The target, a histidine phosphatase family protein from Betaproteobacteria: MELIFWRHADAEDAPPGGADAARALTGKGKKQARRMAAWLRKRLPEDARVLVSPAKRAQQTAWALTGRLETLTEVGTGAGPQAVLAAAGWPDGDGTVVVVGHQPTLGQAVALALTGKPGDWSMKKGAIWWLESRERGGAAVRVVVSPDLLK

The starting design, a 94-residue minibinder: DEEEEKKKLAKSIKKKIKEIKKEQKKYEKNEDYFDDDEKALMKERFKYVKEAEKLLNKGKLDEEELAMIDLKLDIILDNLKDLIEEAEEEKEED

Folding the sequences together gives this model.
Amino acid sequence: MELIFWRHADAEDAPPGGADAARALTGKGKKQARRMAAWLRKRLPEDARVLVSPAKRAQQTAWALTGRLETLTEVGTGAGPQAVLAAAGWPDGDGTVVVVGHQPTLGQAVALALTGKPGDWSMKKGAIWWLESRERGGAAVRVVVSPDLLK
Amino acid sequence: DEEEEKKKLAKSIKKKIKEIKKEQKKYEKNEDYFDDDEKALMKERFKYVKEAEKLLNKGKLDEEELAMIDLKLDIILDNLKDLIEEAEEEKEED
């Protein structure tokens, strides 16, 4: 199977006393999301599943790609890396899955998928890690790309 | 109380759907400026708006379901306004 980890794009800070879940993308973040979505749309199969955090910034990021989203708390803020992999069906599931979520969880999930242990791996806002599971076990990195490398 | 809050949210969502339908007409007048992938994406968004309106009219949604619909409609409306603005700027250059 293939699994794409997609960190939400640049988002505004919550005002004092404001809800974290309601933080929206900045103008820069909207541009980042559109750019990455265009790149993904040329390369994803039509039947790719998109699993998205309930947070507004993640929803906004994912909607740049498709309107067919599955909203899951298992990929939300506060989710663990093991819950992310389980929700995606990694590594034994079928097809292609995109997970739109947050740091530090996504970086931890990438590390867990590749090394067997979670680690605090960094991801840029709006960036992806695209992994492929192998038939004989293990995983391969197909690509890591961030919006600043796209035109 | 909770039933009053749900009723206020549902009414607000109905207003938002009316605004989306108005902006949808503007989008359709500018459709020639968008490629097929962008049009397909917007078709999915408008389909979501139709389904959300049906669910809202049934009146069986809880507060959490209403909040999720409200959020998704905000995203659709904001994106729709951005697309219309881009298309209208392109027309002025011609």
């Amino acid at each position: 199977m293939e699994l794409i980890f997609w960190r939400h794009a640049d988002a505004e800070d919550a005002p004092p006393g404001g809800a974290d879940a309601a933080r929206a993308l900045t103008g820069k973040g909207k541009k980042q999301a559109r750019r990455m979505a265009a790149w993904l749309r040329k390369r994803l199969p039509e039947d790719a599943r998109v699993l998205v955090s309930p947070a507004k910034r993640a929803q906004q990021t994912a909607w740049a790609l498709t309107g067919r989203l599955e909203t899951l708390t298992e990929v939300g803020t506060g989710a663990g890396p093991q819950a992310v992999l389980a929700a995606a069906g990694w590594p034994d599931g079928d097809g292609t899955v995109v997970v739109v979520g947050h740091q530090p969880t996504l970086g931890q999930a990438v590390a867990l998928a590749l090394t067997g242990k979670p680690g605090d791996w960094s991801m840029k806002k709006g960036a992806i890690w695209w992994l492929e599971s192998r038939e004989r076990g293990g995983a391969a990195v197909r690509v890591v790309v961030s919006p600043d490398l796209l035109k | 109380d909770e039933e009053e809050e749900k009723k206020k949210l549902a009414k607000s969502i109905k207003k938002k759907i009316k605004e989306i339908k108005k902006e949808q007409k503007k989008y359709e007048k500018n459709e020639d400026y968008f490629d097929d992938d962008e049009k397909a994406l917007m078709k999915e968004r408008f389909k979501y708006v139709k389904e959300a309106e049906k669910l809202l009219n049934k009146g069986k949604l809880d507060e959490e379901e209403l909040a999720m619909i409200d959020l998704k409609l905000d995203i659709i409306l904001d994106n729709l306004k951005d697309l219309i603005e881009e298309a209208e700027e392109e027309k002025e250059e011609d």

The site on the target comprised Lys30, Arg34, Arg41, Lys56, Gln59, Gln60, Trp63, Ala64 and Leu65 in helices, and Pro54, Thr66, Gly67, Arg68 and Thr71 in loops. All structures and binding outcomes here were computed, and none was measured. Each variant was compared with its parent, the best design up to that point. Substitutions always refer to the binder.

## Variant 1: Asp82→Glu

Asp82 lay in helix 3 and had no assignable partners, because the starting design could not be placed reliably on the target. With glutamate there, the design ranked worse. It also lacked a dependable pose, so contacts could not explain the difference.

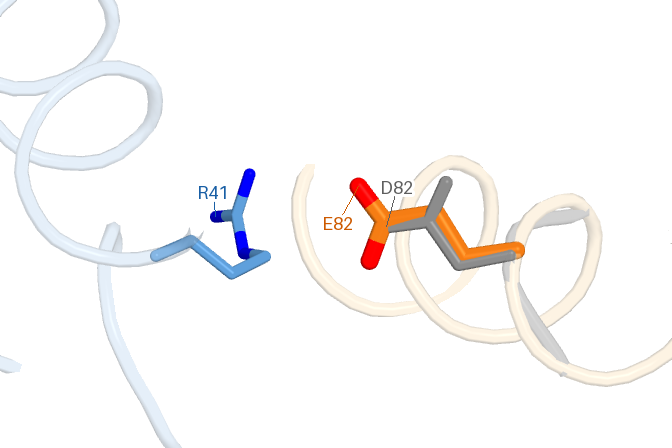
Asp82→Glu near target Arg41, with the old binder overlaid on the new pose, the old side chain gray, the new one orange and target residues blue. Throughout, dashed lines are the polar contacts of just the one model drawn; the discussion ignores those that don't recur across predictions.

## Variant 2: Asp74→Glu/Leu83→Tyr

These two helix 3 residues likewise had no known partners. Predicted binding improved, and the variant became the parent. Glu74 formed a salt bridge with target Lys56, while Tyr83 rested against target Arg34. Glutamate reaches farther than aspartate, and an aromatic ring offers arginine a broad surface, so either substitution could have helped.

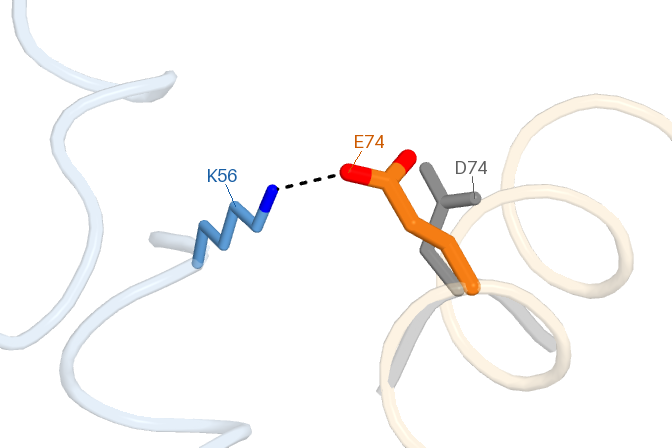
Asp74→Glu with target Lys56.

## Variant 3: Leu41→Phe

Leu41, in helix 2, sat against target Ala64 and Thr66. The phenylalanine variant was expected to be a much weaker binder. It had no reliable placement, which suggested that a rigid ring fitted poorly where leucine had been.

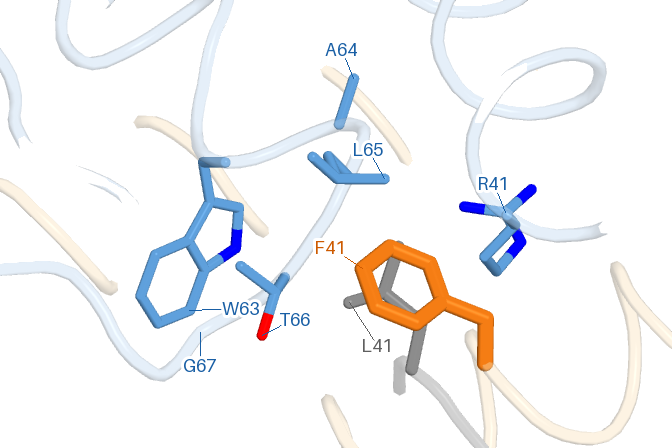
Leu41→Phe with target Arg41 and Trp63 through Gly67.

## Variant 4: Glu44→Trp/Leu71→Gln/Ile75→Arg

Glu44 in helix 2 hydrogen-bonded to the backbone of target Gly67. In helix 3, Leu71 touched target Lys56, and Ile75 met target Gln59, Gln60 and Trp63. The modelled interface deteriorated sharply, leaving no trustworthy pose. Replacing an acid and two hydrophobic side chains probably disturbed several contacts, but no single substitution could be blamed.

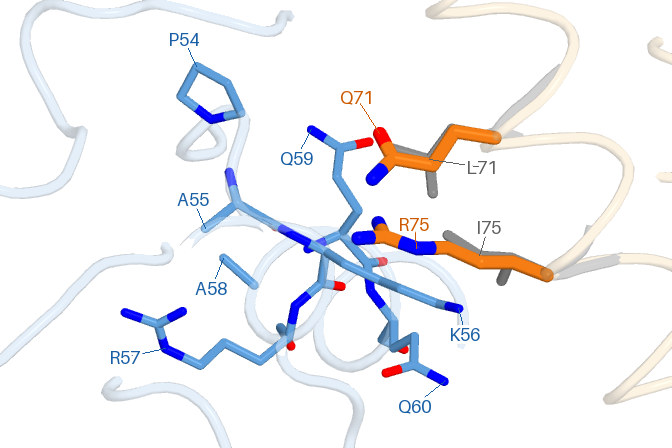
Leu71→Gln/Ile75→Arg overlaid on the parent's pose, with target Pro54 through Gln60.

## Variant 5: Leu41→Trp/Ile76→Trp

Leu41 contacted target Ala64 and Thr66, and Ile76 in helix 3 leaned on target Trp63. Predicted binding was reduced. The binder's position became uncertain, perhaps because one or both bulky indole rings crowded the interface.

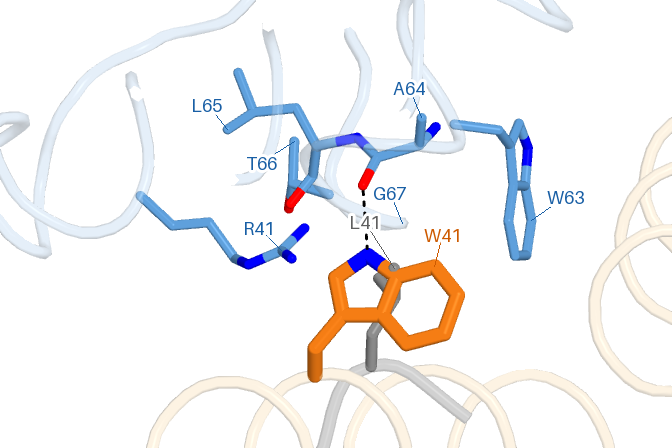
Leu41→Trp beside target Arg41 and Trp63 through Gly67.

## Variant 6: Leu41→Ile

The leucine facing target Ala64 and Thr66 was exchanged for its isomer. This variant ranked worse and could not be placed with confidence. Isoleucine matches leucine in size but branches closer to the backbone, so shape seemed to matter here as well as bulk.

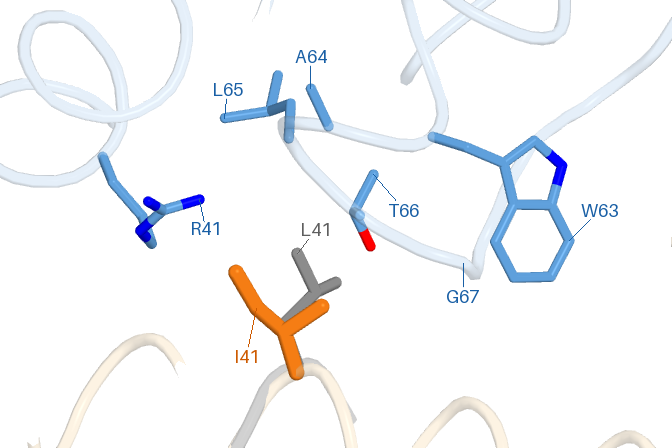
Leu41→Ile alongside target Arg41 and Trp63 through Gly67.

## Variant 7: Lys16→Tyr/Asp70→Asn/Ile76→Val

Neither Lys16 in helix 1 nor Asp70 in helix 3 engaged the target consistently, whereas Ile76 touched target Trp63. The modelled interface improved, and all three substitutions were carried forward. Val76 kept the tryptophan contact with a smaller side chain, while Tyr16 and Asn70 found no lasting partners. The contacts did not explain the gain.

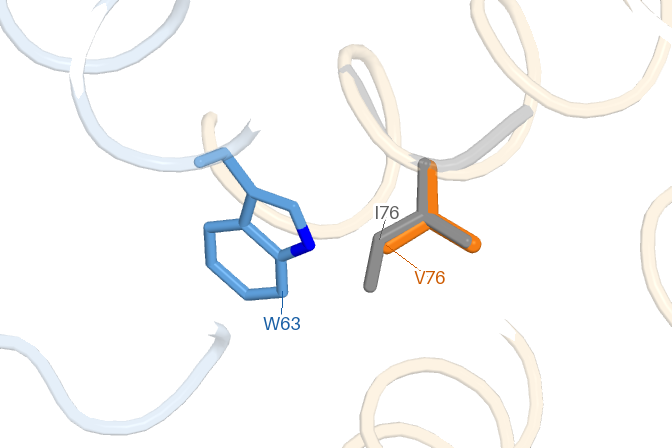
Ile76→Val with target Trp63.

## Variant 8: Arg45→Ala

Arg45 in helix 2 lay against target Trp63 and hydrogen-bonded to its backbone. With alanine, predicted binding improved greatly, giving a new parent.

Ala45 still touched Trp63, but the hydrogen bond was gone. Binder Glu38 also lost its salt bridge to target Arg34, and binder Lys72 its contact with Trp63. Removing a long, positive side chain may have eased crowding or repulsion at this basic site, outweighing those losses.

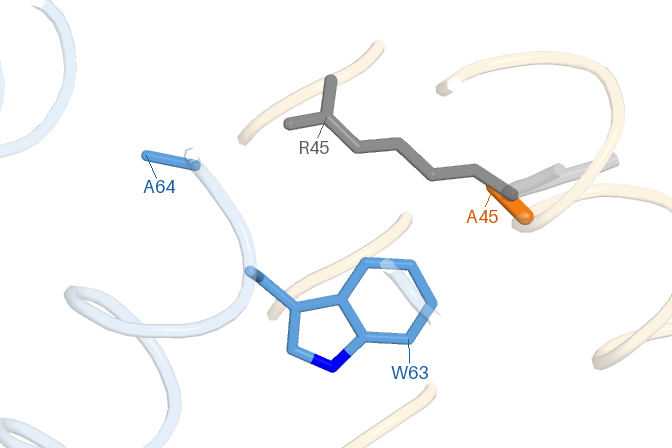
Arg45→Ala with target Trp63 and Ala64.

## Variant 9: Tyr48→His

Tyr48, in helix 2, only grazed target Trp63. The histidine variant ranked far worse. His48 nevertheless contacted Trp63 and hydrogen-bonded to the backbone of target Gly67, so the contacts alone did not account for the decline.

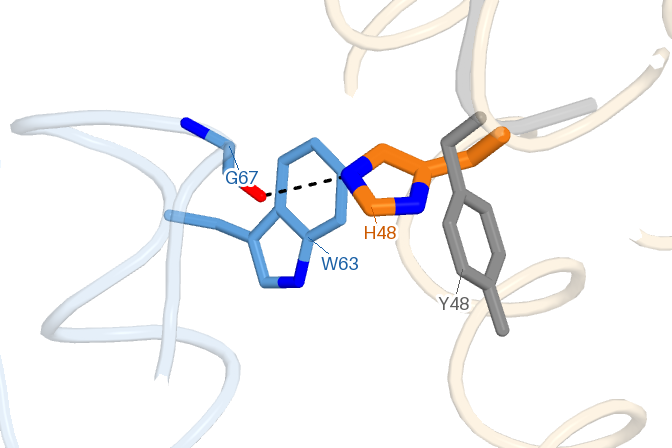
Tyr48→His with target Trp63 and Gly67.

## Variant 10: Ile75→Ser

Ile75 nestled among target Gln59, Gln60 and Trp63. Serine greatly reduced predicted binding, and no dependable pose remained. A small hydroxyl side chain probably could not replace the hydrophobic surface that isoleucine presented to these residues.

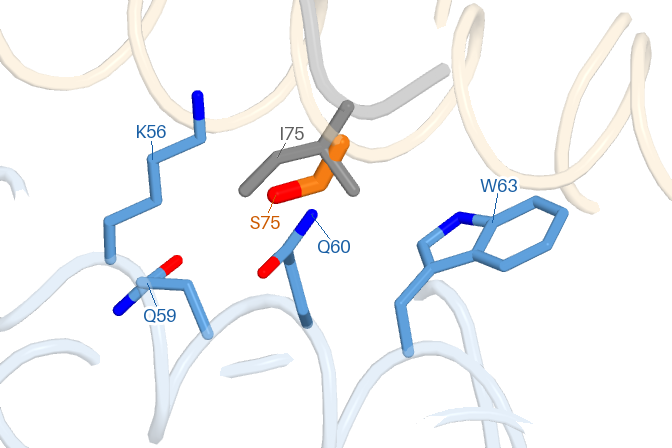
Ile75→Ser with target Lys56, Gln59, Gln60 and Trp63.

## Variant 11: Glu44→Met/Tyr83→Arg

In this parent, Glu44 hydrogen-bonded to target Thr66 and the Gly67 backbone and formed a salt bridge with target Arg68. Tyr83 lay against target Arg34. The variant was expected to be a weaker binder. Met44 merely touched Gly67, and Arg83 brought a positive charge close to Arg34. Lost polar bonds and added repulsion were both plausible causes.

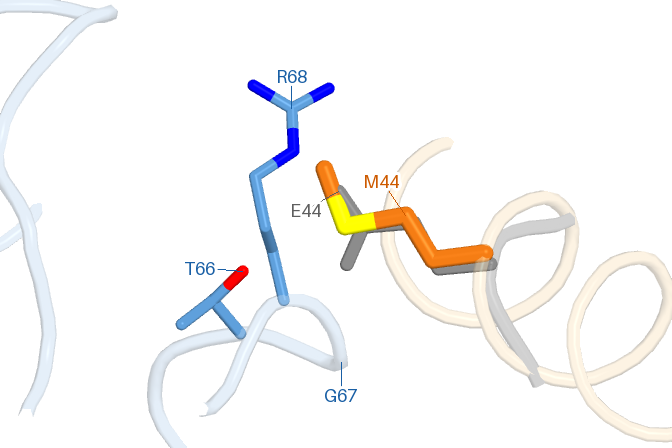
Glu44→Met with target Thr66, Gly67 and Arg68.

## Variant 12: Leu41→Tyr/Tyr48→Met

Leu41 met target Ala64 and Thr66, while Tyr48 brushed target Trp63. The modelled interface deteriorated markedly. Both new residues contacted Trp63, and position 41 no longer reached its former partners. This fitted a preference for leucine there, although Met48 may have contributed.

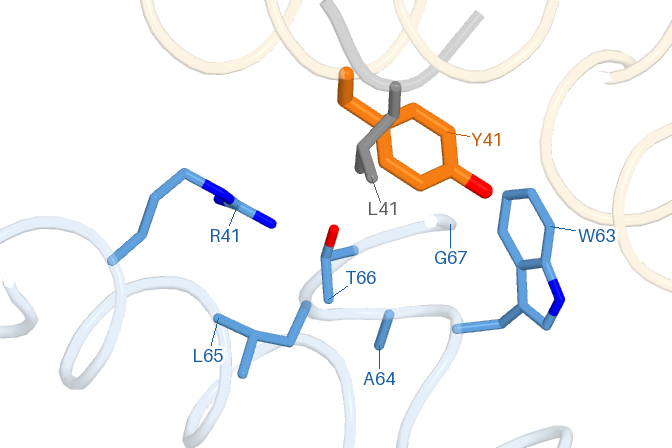
Leu41→Tyr near target Arg41 and Trp63 through Gly67.

## Variant 13: Tyr83→Pro

Proline replaced the ring that rested on target Arg34. Predicted binding fell steeply. Pro83 made no persistent contact, and the salt bridges from binder Asp82 to target Lys30 and from binder Glu86 to target Arg34 disappeared, as did the hydrogen bond from binder Glu44 to target Thr66. Proline lacks a backbone NH and probably distorted helix 3, spreading the effect beyond its own position.

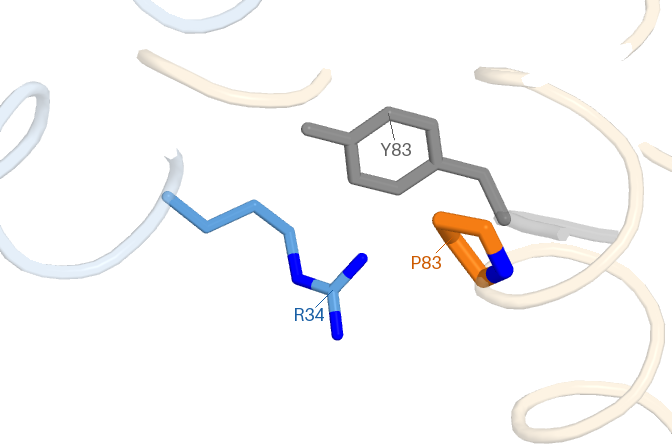
Tyr83→Pro with target Arg34.

## Variant 14: Lys72→Gln

Lys72, in helix 3, hydrogen-bonded to target Thr71. The glutamine variant ranked better and became the parent. Gln72 bonded to target Gln59 instead. Its neutral amide can both donate and accept hydrogen bonds, and may have suited this basic surface better than another positive charge.

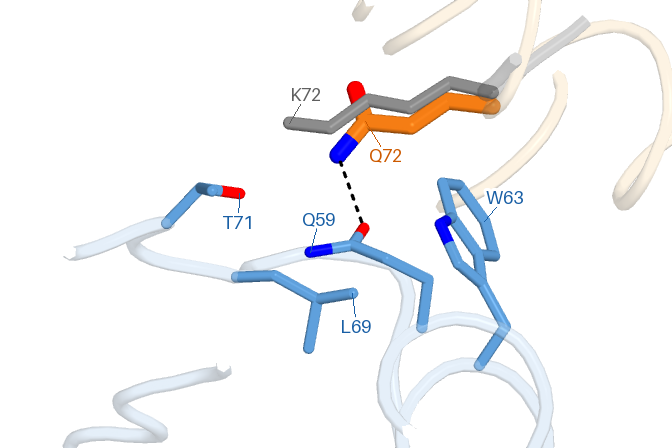
Lys72→Gln with target Gln59, Trp63, Leu69 and Thr71.

## Variant 15: Met68→Leu

Met68 in helix 3 touched target Pro54 and Thr71. Predicted binding was essentially unchanged, and the parent was retained. Leu68 reached only Thr71, and binder Glu44 lost its close packing against target Arg68, suggesting that the missing contacts contributed little.

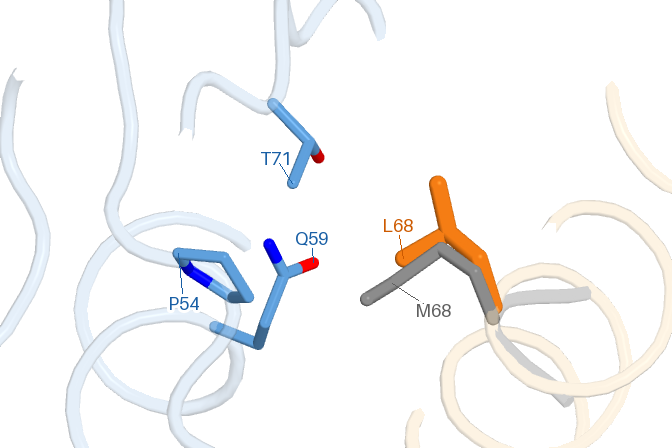
Met68→Leu with target Pro54, Gln59 and Thr71.

## Variant 16: Tyr48→His

This substitution recurred in the parent carrying Gln72, where Tyr48 rested against target Trp63. The variant ranked worse. His48 kept that contact, leaving the cause unclear, though both histidine variants were consistent with a preference for tyrosine's larger ring.

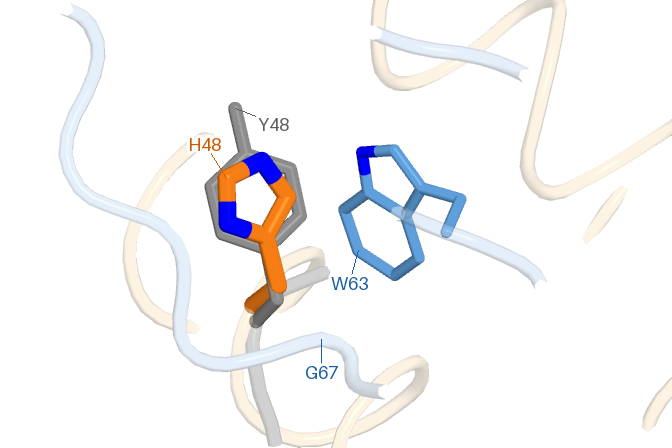
Tyr48→His beside target Trp63 and Gly67.

## The final design

The best design overall was variant 14: DEEEEKKKLAKSIKKYIKEIKKEQKKYEKNEDYFDDDEKALMKEAFKYVKEAEKLLNKGKLDEEELAMINLQLEIVLDNLKDYIEEAEEEKEED

It carried Lys16→Tyr/Arg45→Ala/Asp70→Asn/Lys72→Gln/Asp74→Glu/Ile76→Val/Leu83→Tyr, ranked far better than the start, and had a confidently predicted interface built from helices 2 and 3.

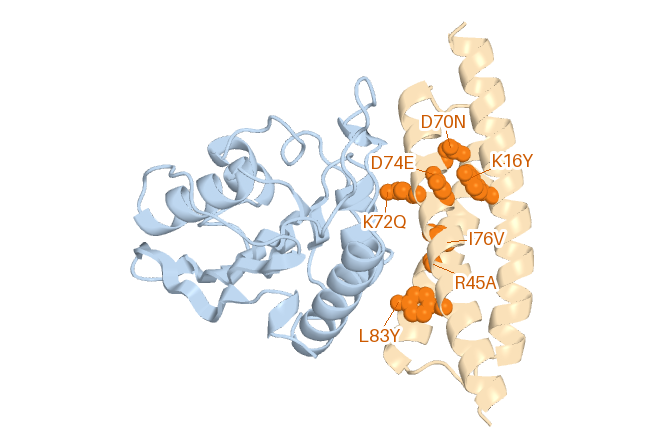
The final complex, with the target pale blue, the binder pale orange and side chains that differ from the start as orange spheres.

## What the target wanted

The predictions favored hydrophobic binder residues around target Trp63: isoleucine at 75, tyrosine at 48 and a compact aliphatic side chain at 76. Nearby, alanine was much preferred to arginine at 45, and every variant that replaced Leu41 ranked lower.

Around this center, they favored acidic binder residues facing the target's positive charges: Glu44 with Arg68 and its loop, Glu74 with Lys56, Asp82 with Lys30, and Glu86 with Arg34, although these pairings were not tested individually. Binder Tyr83 supplied a ring against target Arg34, and Gln72 a neutral partner for target Gln59.

The predictions argued against aromatic or beta-branched residues at 41, histidine at 48, polar residues at 75, proline at 83, and positive charges facing this already basic site.